# Mutations in a Minibinder Against Acetylserotonin O-Methyltransferase

The target was acetylserotonin O-methyltransferase from Hexacorallia.

Target sequence: MRGKVKLFAPIFMSSFDLSRFQRMCDLGGGTGNVAYAACMAYPNMKITVLDLPSVVQNAPHFRPSIHECPNQHNVTFVAGDFFEPTLPAADLYVLTHILHLFTDDKVDTLLANIFANLPSGGGVLIGEVLLYDDKLGPLYSQYMSLVMLLAFDGRERSGLEYKQLLEKHGFKDVQWKYTHTNSLDAVLAIKP

Starting binder: MRKLRQIKDPRKRQYKAYELGSKGWPYFQDKYKEKGDNVTLAEIRDFLIDFFERVDNGEYDFDL

Folding the sequences together gives this model.
Amino acid sequence: MRGKVKLFAPIFMSSFDLSRFQRMCDLGGGTGNVAYAACMAYPNMKITVLDLPSVVQNAPHFRPSIHECPNQHNVTFVAGDFFEPTLPAADLYVLTHILHLFTDDKVDTLLANIFANLPSGGGVLIGEVLLYDDKLGPLYSQYMSLVMLLAFDGRERSGLEYKQLLEKHGFKDVQWKYTHTNSLDAVLAIKP
Amino acid sequence: MRKLRQIKDPRKRQYKAYELGSKGWPYFQDKYKEKGDNVTLAEIRDFLIDFFERVDNGEYDFDL
Repeated sequence: MRGKVKLFAPIFMSSFDLSRFQRMCDLGGGTGNVAYAACMAYPNMKITVLDLPSVVQNAPHFRPSIHECPNQHNVTFVAGDFFEPTLPAADLYVLTHILHLFTDDKVDTLLANIFANLPSGGGVLIGEVLLYDDKLGPLYSQYMSLVMLLAFDGRERSGLEYKQLLEKHGFKDVQWKYTHTNSLDAVLAIKP
Repeated sequence: MRKLRQIKDPRKRQYKAYELGSKGWPYFQDKYKEKGDNVTLAEIRDFLIDFFERVDNGEYDFDL
């Protein structure tokens, strides 16, 4: 997963125009693959990666060279728990390979926290393997949904399911794109 | 699937689940190449149960 996210993070970051956002928080962002891709794509964006203490302690070992990411000083790692109501301040929260791990109740808690912490006009960007809306394809997404079911109580979702879920929590303008990466399709939604 | 579920850290289990799922995908594709998109959810489930049991039994080079 870490290797695949590094390869596909630039594609994920180019799925939508994120130039309207000034401060990103990558919830469960691991060693920073998505955050550094965002840093490279959006030089003026400030990025916070929130993860567990043990993950944050290891993050310096994965830092790109200054040639790869000249603006990496804009990336900060913070230890914390994203199920707590207070999140690091941001106008864009990012979740990659997070929501498919959890039961519907925990997903609802996380999305409510994100919504409460966002300013008006802020957004949430989700990276997951998306099912087609009829849930009959792509076959790889069905396969991985069953992997998550067998390993956890989680599942993959269609773009329409994410739309319904995000609208339930007050988000609007829900958009999604298939990136053809088999890893990081993209969903973007806005807090009114 | 037994060994995978014994991983207590949910992020570590997630990484391993994706890794093993991805490693199983070519075997799944080869087994069902003639059916293509006509493969049923039950066939996918049965394949994965068998695949993860074989992983648990050490039948592949993969580290768990």

All structures and changes in binding described here were predicted by computation, not measured.

## Trp25Phe

Trp25Phe was predicted to have little effect on binding. The starting design, the first template for mutation, could not be placed reliably on the target. In this candidate, Phe25 in the binder's second helix lay against target Tyr140 and Tyr143, with a backbone hydrogen bond to the latter. These contacts brought no clear advantage, and the template stood.

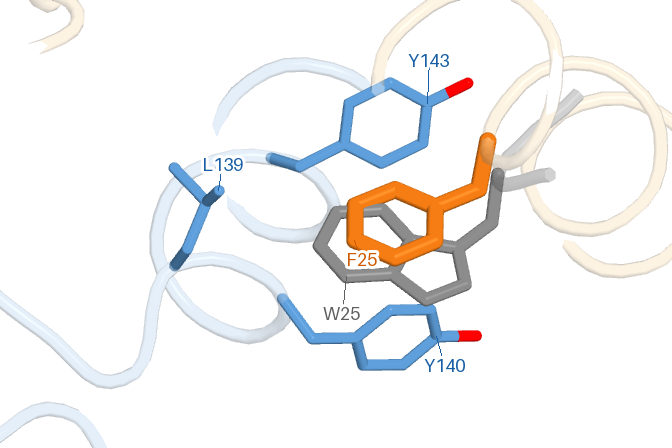
Trp25Phe beside target Leu139, Tyr140 and Tyr143, with the old side chain gray, the new one orange and target residues blue. Here and below, any dashes link polar atoms that lie close in one sampled model; the text goes by what most predictions agree on, which may be fewer bonds.

## Ile49Leu

Swapped into the template, Ile49Leu did not appreciably alter predicted binding. This third-helix mutation moved a branch while preserving size and hydrophobicity. Neither version had a dependable pose, and Ile49 stayed.

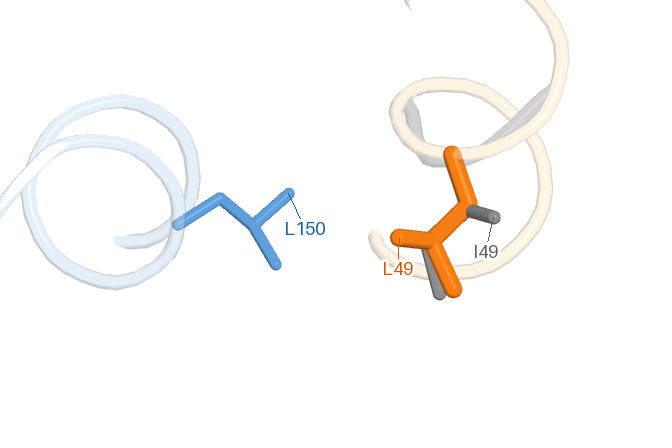
Ile49Leu and target Leu150.

## Ser22Arg

Ser22Arg amounted to neither gain nor loss in modelled binding. The arginine, in the second helix, came close to target Lys4. Pairing positive charges offers no attraction, though no net penalty was evident. The mutation was not kept.

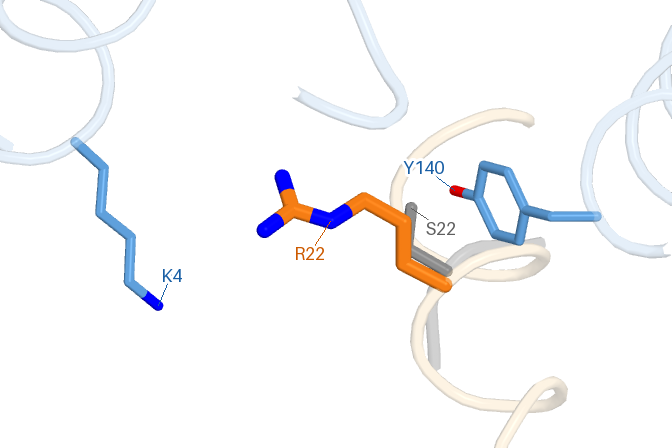
Ser22Arg with target Lys4 and Tyr140.

## Gly24Asn/Phe28Gln/Arg45Tyr

The computed change in binding for Gly24Asn/Phe28Gln/Arg45Tyr was a decrease. The candidate put amides at two second-helix positions and a ring in the third helix. Losing the hydrophobic Phe28 may have mattered, but without a reliable pose on either side, no contacts explained the result. It was discarded.

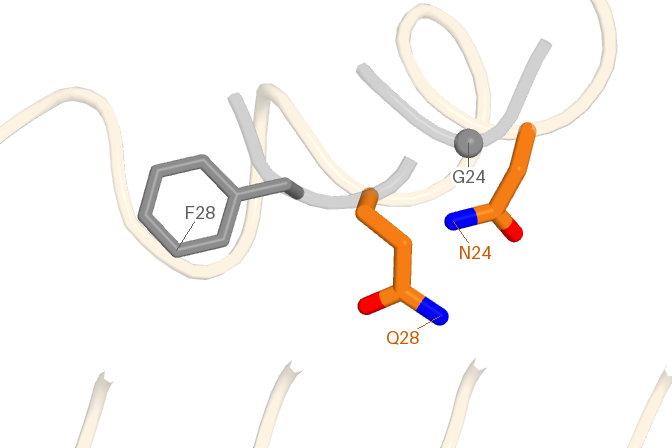
Phe28Gln and Gly24Asn, with the old binder laid onto the new pose and no target residue near enough to draw.

## Leu41Tyr/Ile44Met/Arg45Lys

Leu41Tyr/Ile44Met/Arg45Lys was predicted to leave binding about the same. Unlike the template, this candidate settled into a defined position. All three new third-helix residues touched target Leu146, and the flexible Met44 also reached Leu139, Gln142 and Tyr143. The chemistry suited this largely nonpolar patch, but the template was not displaced.

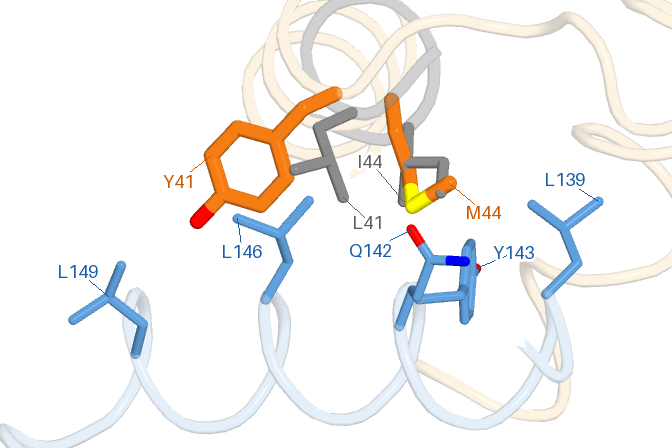
Ile44Met and Leu41Tyr with target Leu139, Gln142, Tyr143, Leu146 and Leu149.

## Leu4Pro/Phe28Arg/Phe52Leu

Introduced together, Leu4Pro/Phe28Arg/Phe52Leu impaired predicted binding. Each helix received a mutation, and the pose remained uncertain. Proline can disrupt a helix, and both phenylalanines may have supported the fold or the interface, but these possibilities could not be separated. None of the mutations was retained.

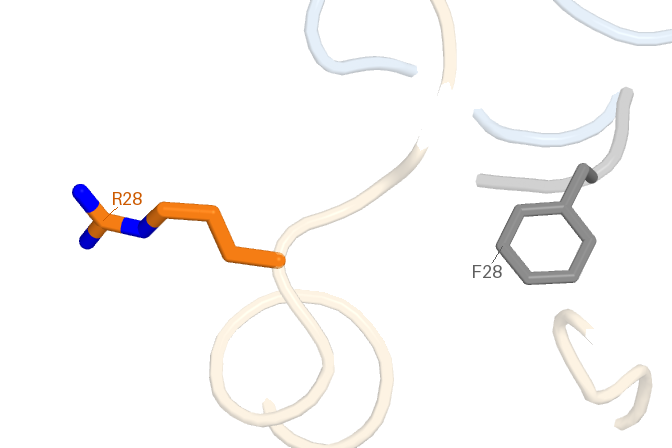
Phe28Arg, with the old binder laid onto the new pose and no target residue within drawing range.

## Arg11Gly/Gly24Arg/Trp25Glu

Arg11Gly/Gly24Arg/Trp25Glu counted as a loss for modelled binding and was dropped. The second helix lost a positive charge at position 11, gained one at 24, and exchanged a large aromatic group for an acid at 25. No trustworthy pose showed which change mattered.

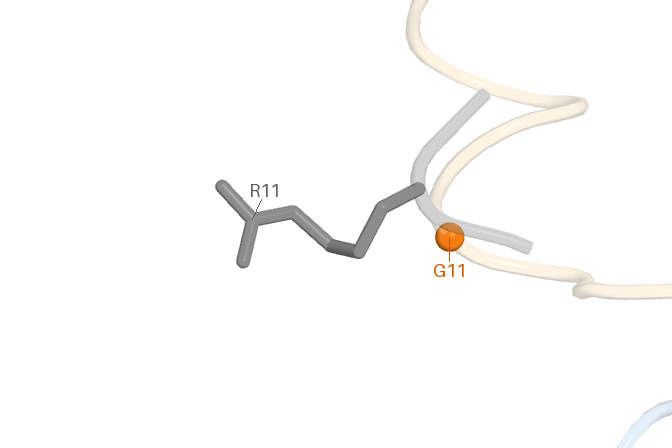
Arg11Gly, with the old binder laid onto the new pose and no target residue close enough to show.

## Gln14Asn

For Gln14Asn, the predicted change in binding was an increase. Shortening this second-helix side chain by a methylene group preserved its amide, and the binder now took a defined pose with Asn14 against target Leu101. That contact alone hardly explained the gain, since Gln14 had offered no reliable geometry for comparison. This candidate became the template.

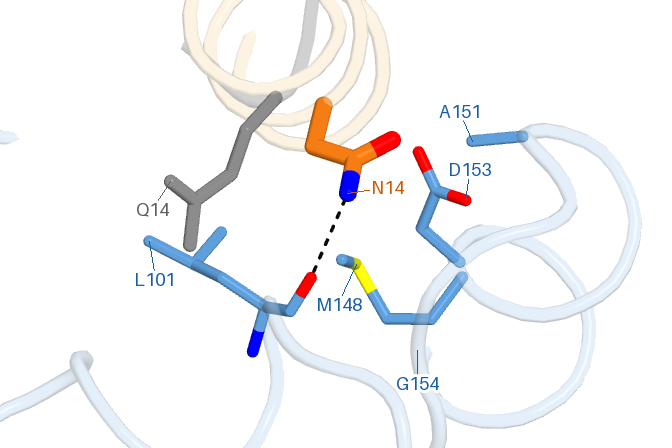
Gln14Asn, with the old binder laid onto the new pose, near target Leu101, Met148, Ala151, Asp153 and Gly154.

## Met1Tyr

Met1Tyr was predicted to weaken binding. At the binder's amino terminus, Met1 had rested on target Leu150, whereas the tyrosine variant had no dependable pose. A flexible thioether chain may have adapted to the leucine more readily than a rigid phenol. Met1 stayed.

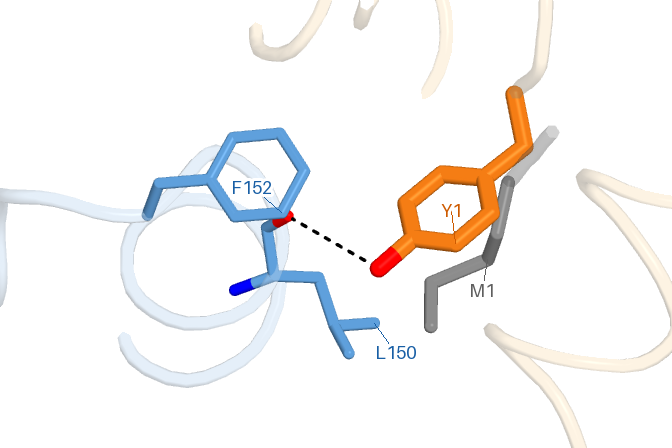
Met1Tyr with target Leu150 and Phe152.

## Asp37Glu/Leu48Asn/Phe52Tyr

Placed in the template, Asp37Glu/Leu48Asn/Phe52Tyr reduced computed binding, and the pose became uncertain. Binder Asp37, in a loop, had only grazed target Leu139, as binder Phe52 had target Val147. Leu48 in the third helix, however, had nestled among target Tyr143, Leu146, Val147 and Leu150. A polar amide in that greasy patch was the likeliest cause, although it was not tested alone. The candidate was set aside.

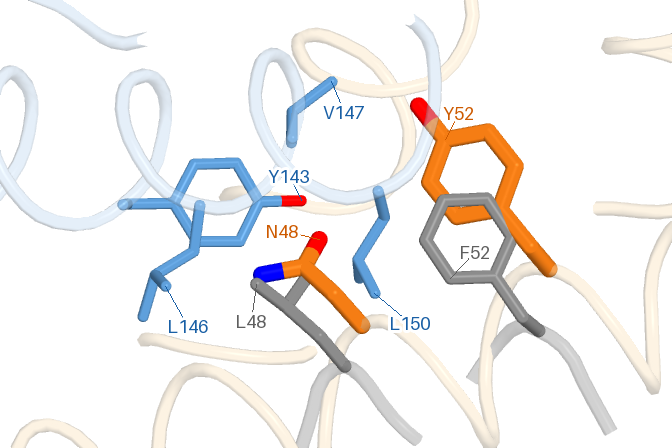
Leu48Asn and Phe52Tyr with target Tyr143, Leu146, Val147 and Leu150.

## Asn14Met/Asp37Tyr/Leu41Val

Asn14Met/Asp37Tyr/Leu41Val proved roughly neutral for predicted binding. Met14 kept the contact with target Leu101 and extended to His97 and Phe152. Tyr37 found no lasting partner, while Val41 touched target Leu146 where Leu41 had touched Gln142. Binder Arg5 also came to rest on target Ala151. The wider contacts yielded no net benefit, and the template stood.

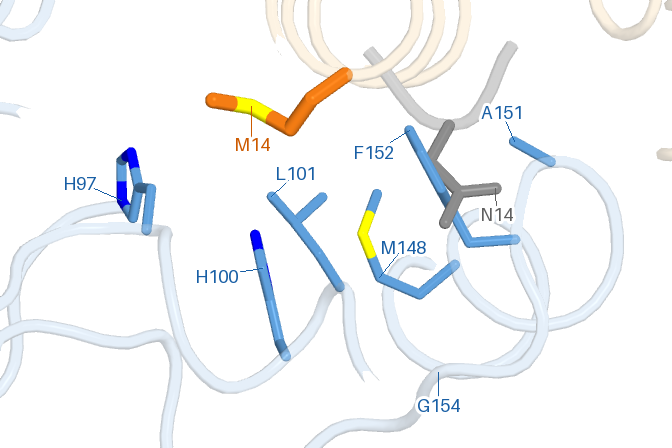
Asn14Met among target His97, His100, Leu101, Met148, Ala151, Phe152 and Gly154.

## Arg13Gln/Asn14Gln/Leu48Phe

The computed change in binding for Arg13Gln/Asn14Gln/Leu48Phe was negligible. Gln13 gave up the arginine's faint contact with target Ala151, and Gln14 lay against target Phe152 instead of Leu101. Phe48 covered the same hydrophobic residues as Leu48, so the ring could be accommodated in this combination. Nothing was carried forward.

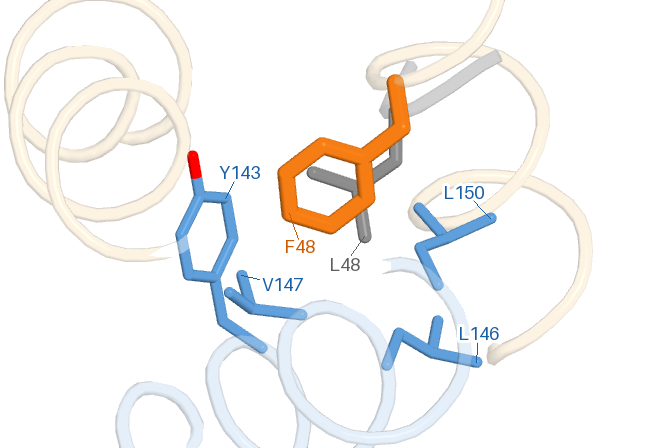
Leu48Phe with target Tyr143, Leu146, Val147 and Leu150.

## Arg5Lys/Ala17Glu/Leu48Trp

Arg5Lys/Ala17Glu/Leu48Trp was predicted to weaken binding, and it had no reliable pose. Arg5 in the first helix had brushed target Phe152, and Ala17 in the second had brushed Val147 and Ala151. Glutamate may have brought charge too near that nonpolar surface, or tryptophan may have crowded the Leu48 site. The candidate was discarded.

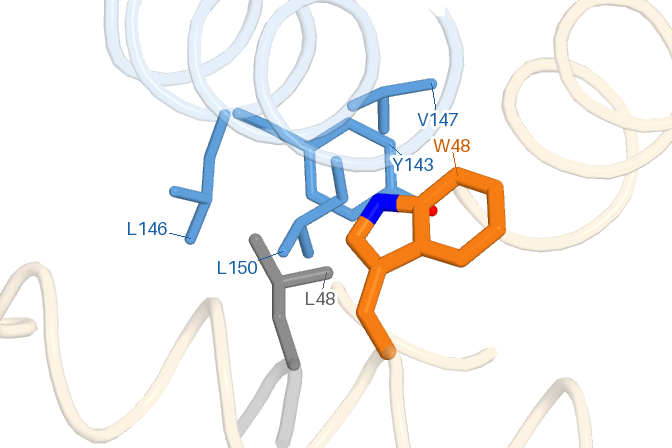
Leu48Trp with target Tyr143, Leu146, Val147 and Leu150.

## Leu48Phe

Swapped into the template alone, Leu48Phe impaired predicted binding and was not kept. Leucine's packing against target Tyr143, Leu146, Val147 and Leu150 gave way to an uncertain pose. Because Phe48 had been tolerated alongside Arg13Gln/Asn14Gln, simple lack of room was an incomplete explanation. The ring's fit apparently depended on the surrounding sequence.

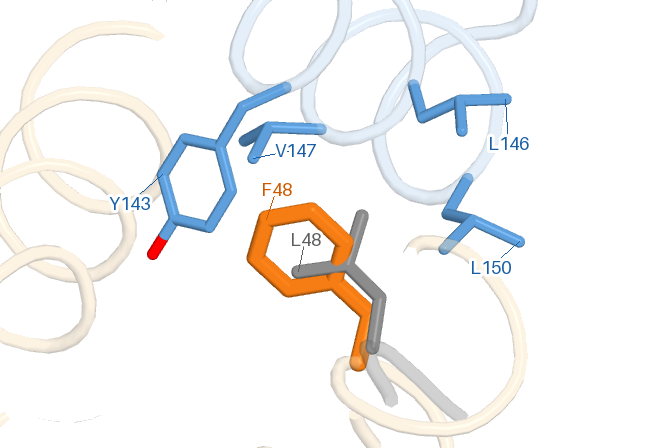
The single mutation Leu48Phe beside target Tyr143, Leu146, Val147 and Leu150.

## Ile44Phe

Ile44Phe represented a loss for modelled binding. Ile44 had packed against target Gln142, Tyr143 and Leu146, and the phenylalanine variant could not be placed with confidence. Methionine had fitted here in an earlier combination, suggesting that the site took aliphatic chains more easily than a broad ring. Ile44 remained.

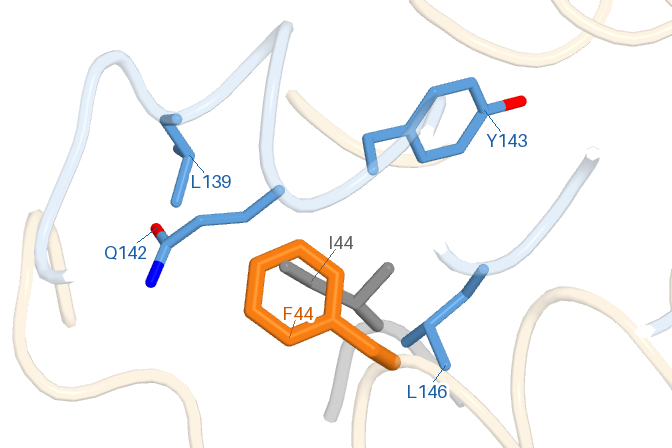
Ile44Phe with target Leu139, Gln142, Tyr143 and Leu146.

## Gly21Ala

The predicted change in binding for Gly21Ala was a large increase. Gly21, in the second helix, had made a backbone hydrogen bond to target Tyr143. Alanine preserved it and added packing against target Met144 and Val147. The methyl group probably filled a small hydrophobic gap, and alanine's greater helix propensity may also have steadied the binder. This candidate became the template.

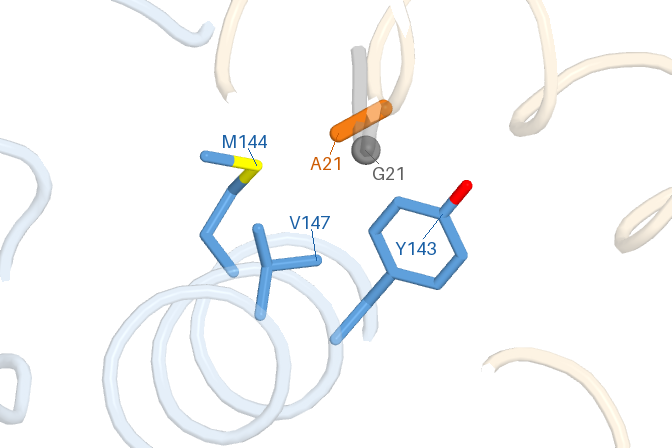
Gly21Ala with target Tyr143, Met144 and Val147.

## Gln6Glu/Asn14Gln/Lys33Pro

Gln6Glu/Asn14Gln/Lys33Pro was predicted to improve binding greatly and became the template. Position 6, in the first helix, and position 33, in a loop, made no steady target contact before or after.

In the Ala21 template, Asn14 had formed hydrogen bonds to target His100 and the backbone of His97, while packing on Leu101 and Phe152. Gln14 kept all of this except the His100 bond. Elsewhere, binder Tyr18 gained a hydrogen bond to the His97 backbone, and binder Met1 lost contact with target Ala151.

The longer amide may have let Tyr18 settle, or proline may have stiffened the loop, but no mutation could be credited individually. Glutamine's return, after its earlier replacement had helped, suggested that the preference at position 14 depended on context.

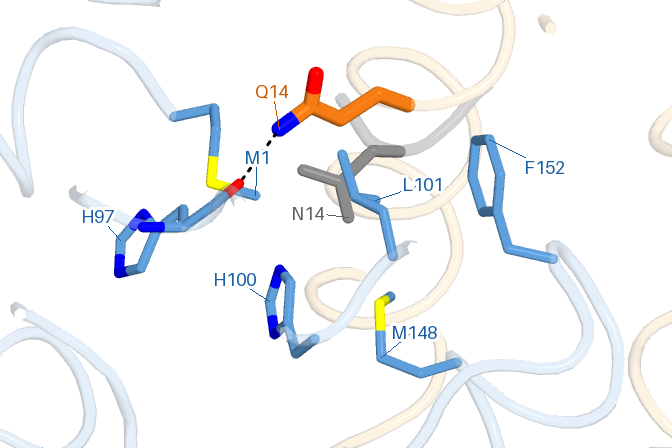
Asn14Gln among target Met1, His97, His100, Leu101, Met148 and Phe152.

## Arg11Glu

Introduced into the template, Arg11Glu severely impaired predicted binding. Arg11 had formed a salt bridge with target Asp51, donated a hydrogen bond to the backbone of target Gly28, and packed on target Leu52 and Val55. Glu11 kept only the Val55 contact and set a negative charge near Asp51, which probably turned attraction into repulsion. Binder Tyr18 also lost its bond to the His97 backbone, and a new bond from binder Gln14 to His100 did not compensate. Arg11 was retained.

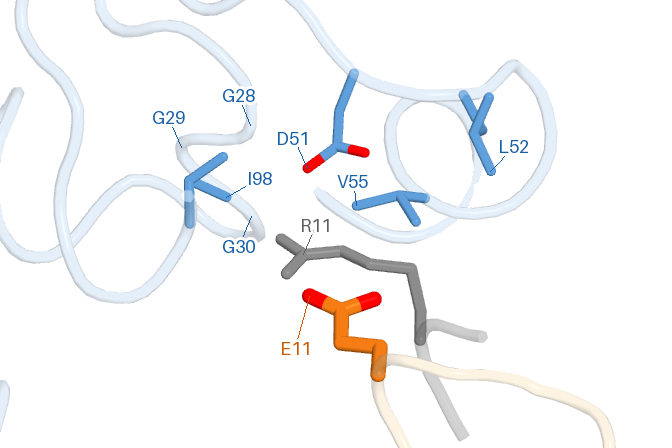
Arg11Glu with target Gly28, Gly29, Gly30, Asp51, Leu52, Val55 and Ile98.

## The final design

The best design was the Gln6Glu/Asn14Gln/Lys33Pro candidate, which also carried Gly21Ala. With Gln14 restored, it differed from the start by Gln6Glu/Gly21Ala/Lys33Pro. Its predicted binding was far better than that of the starting design, and its interface was modelled with confidence.

Final binder: MRKLREIKDPRKRQYKAYELASKGWPYFQDKYPEKGDNVTLAEIRDFLIDFFERVDNGEYDFDL

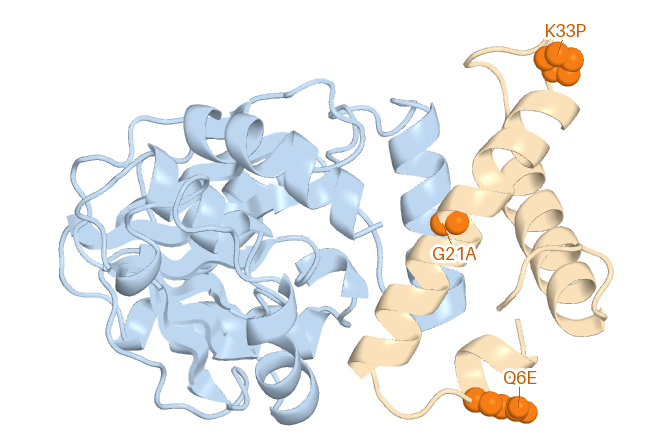
The final complex, with the target pale blue, the binder pale orange and side chains that differ from the start as orange spheres.

## What the target asked of a binder

The predictions favored close hydrophobic packing along the target's helical surface from Leu139 to Phe152. On the binder's second helix, small Ala21 fitted against Met144 and Val147, while aromatic Trp25 and Phe28 covered Leu139 and Tyr143. On the third, aliphatic Ile44 and Leu48 met Tyr143 and Leu146, supported by Leu41, Phe47 and Ile49. Binder Met1 rested on Leu150.

Polar anchors completed the modelled interface. The clearest preference was for arginine at position 11, opposite target Asp51. An amide at 14 and tyrosine at 18 bonded to the target's His97 backbone, with Tyr18 also engaging His100. Binder Arg5 paired with target Asp153 and bonded to the backbone from Leu149 to Ala151, and binder Arg13 bonded to the Ala151 backbone. The roles of Arg5, Arg13 and Tyr18 were inferred from the structure rather than from single mutations.

The predictions argued most strongly against an acid at position 11 and a return to glycine at 21. They also disfavored tyrosine at 1, phenylalanine at 44 and, on its own, phenylalanine at 48. Evidence from combined mutations alone cautioned against polar residues at 28 or 48, tryptophan at 48 and an acid at 17.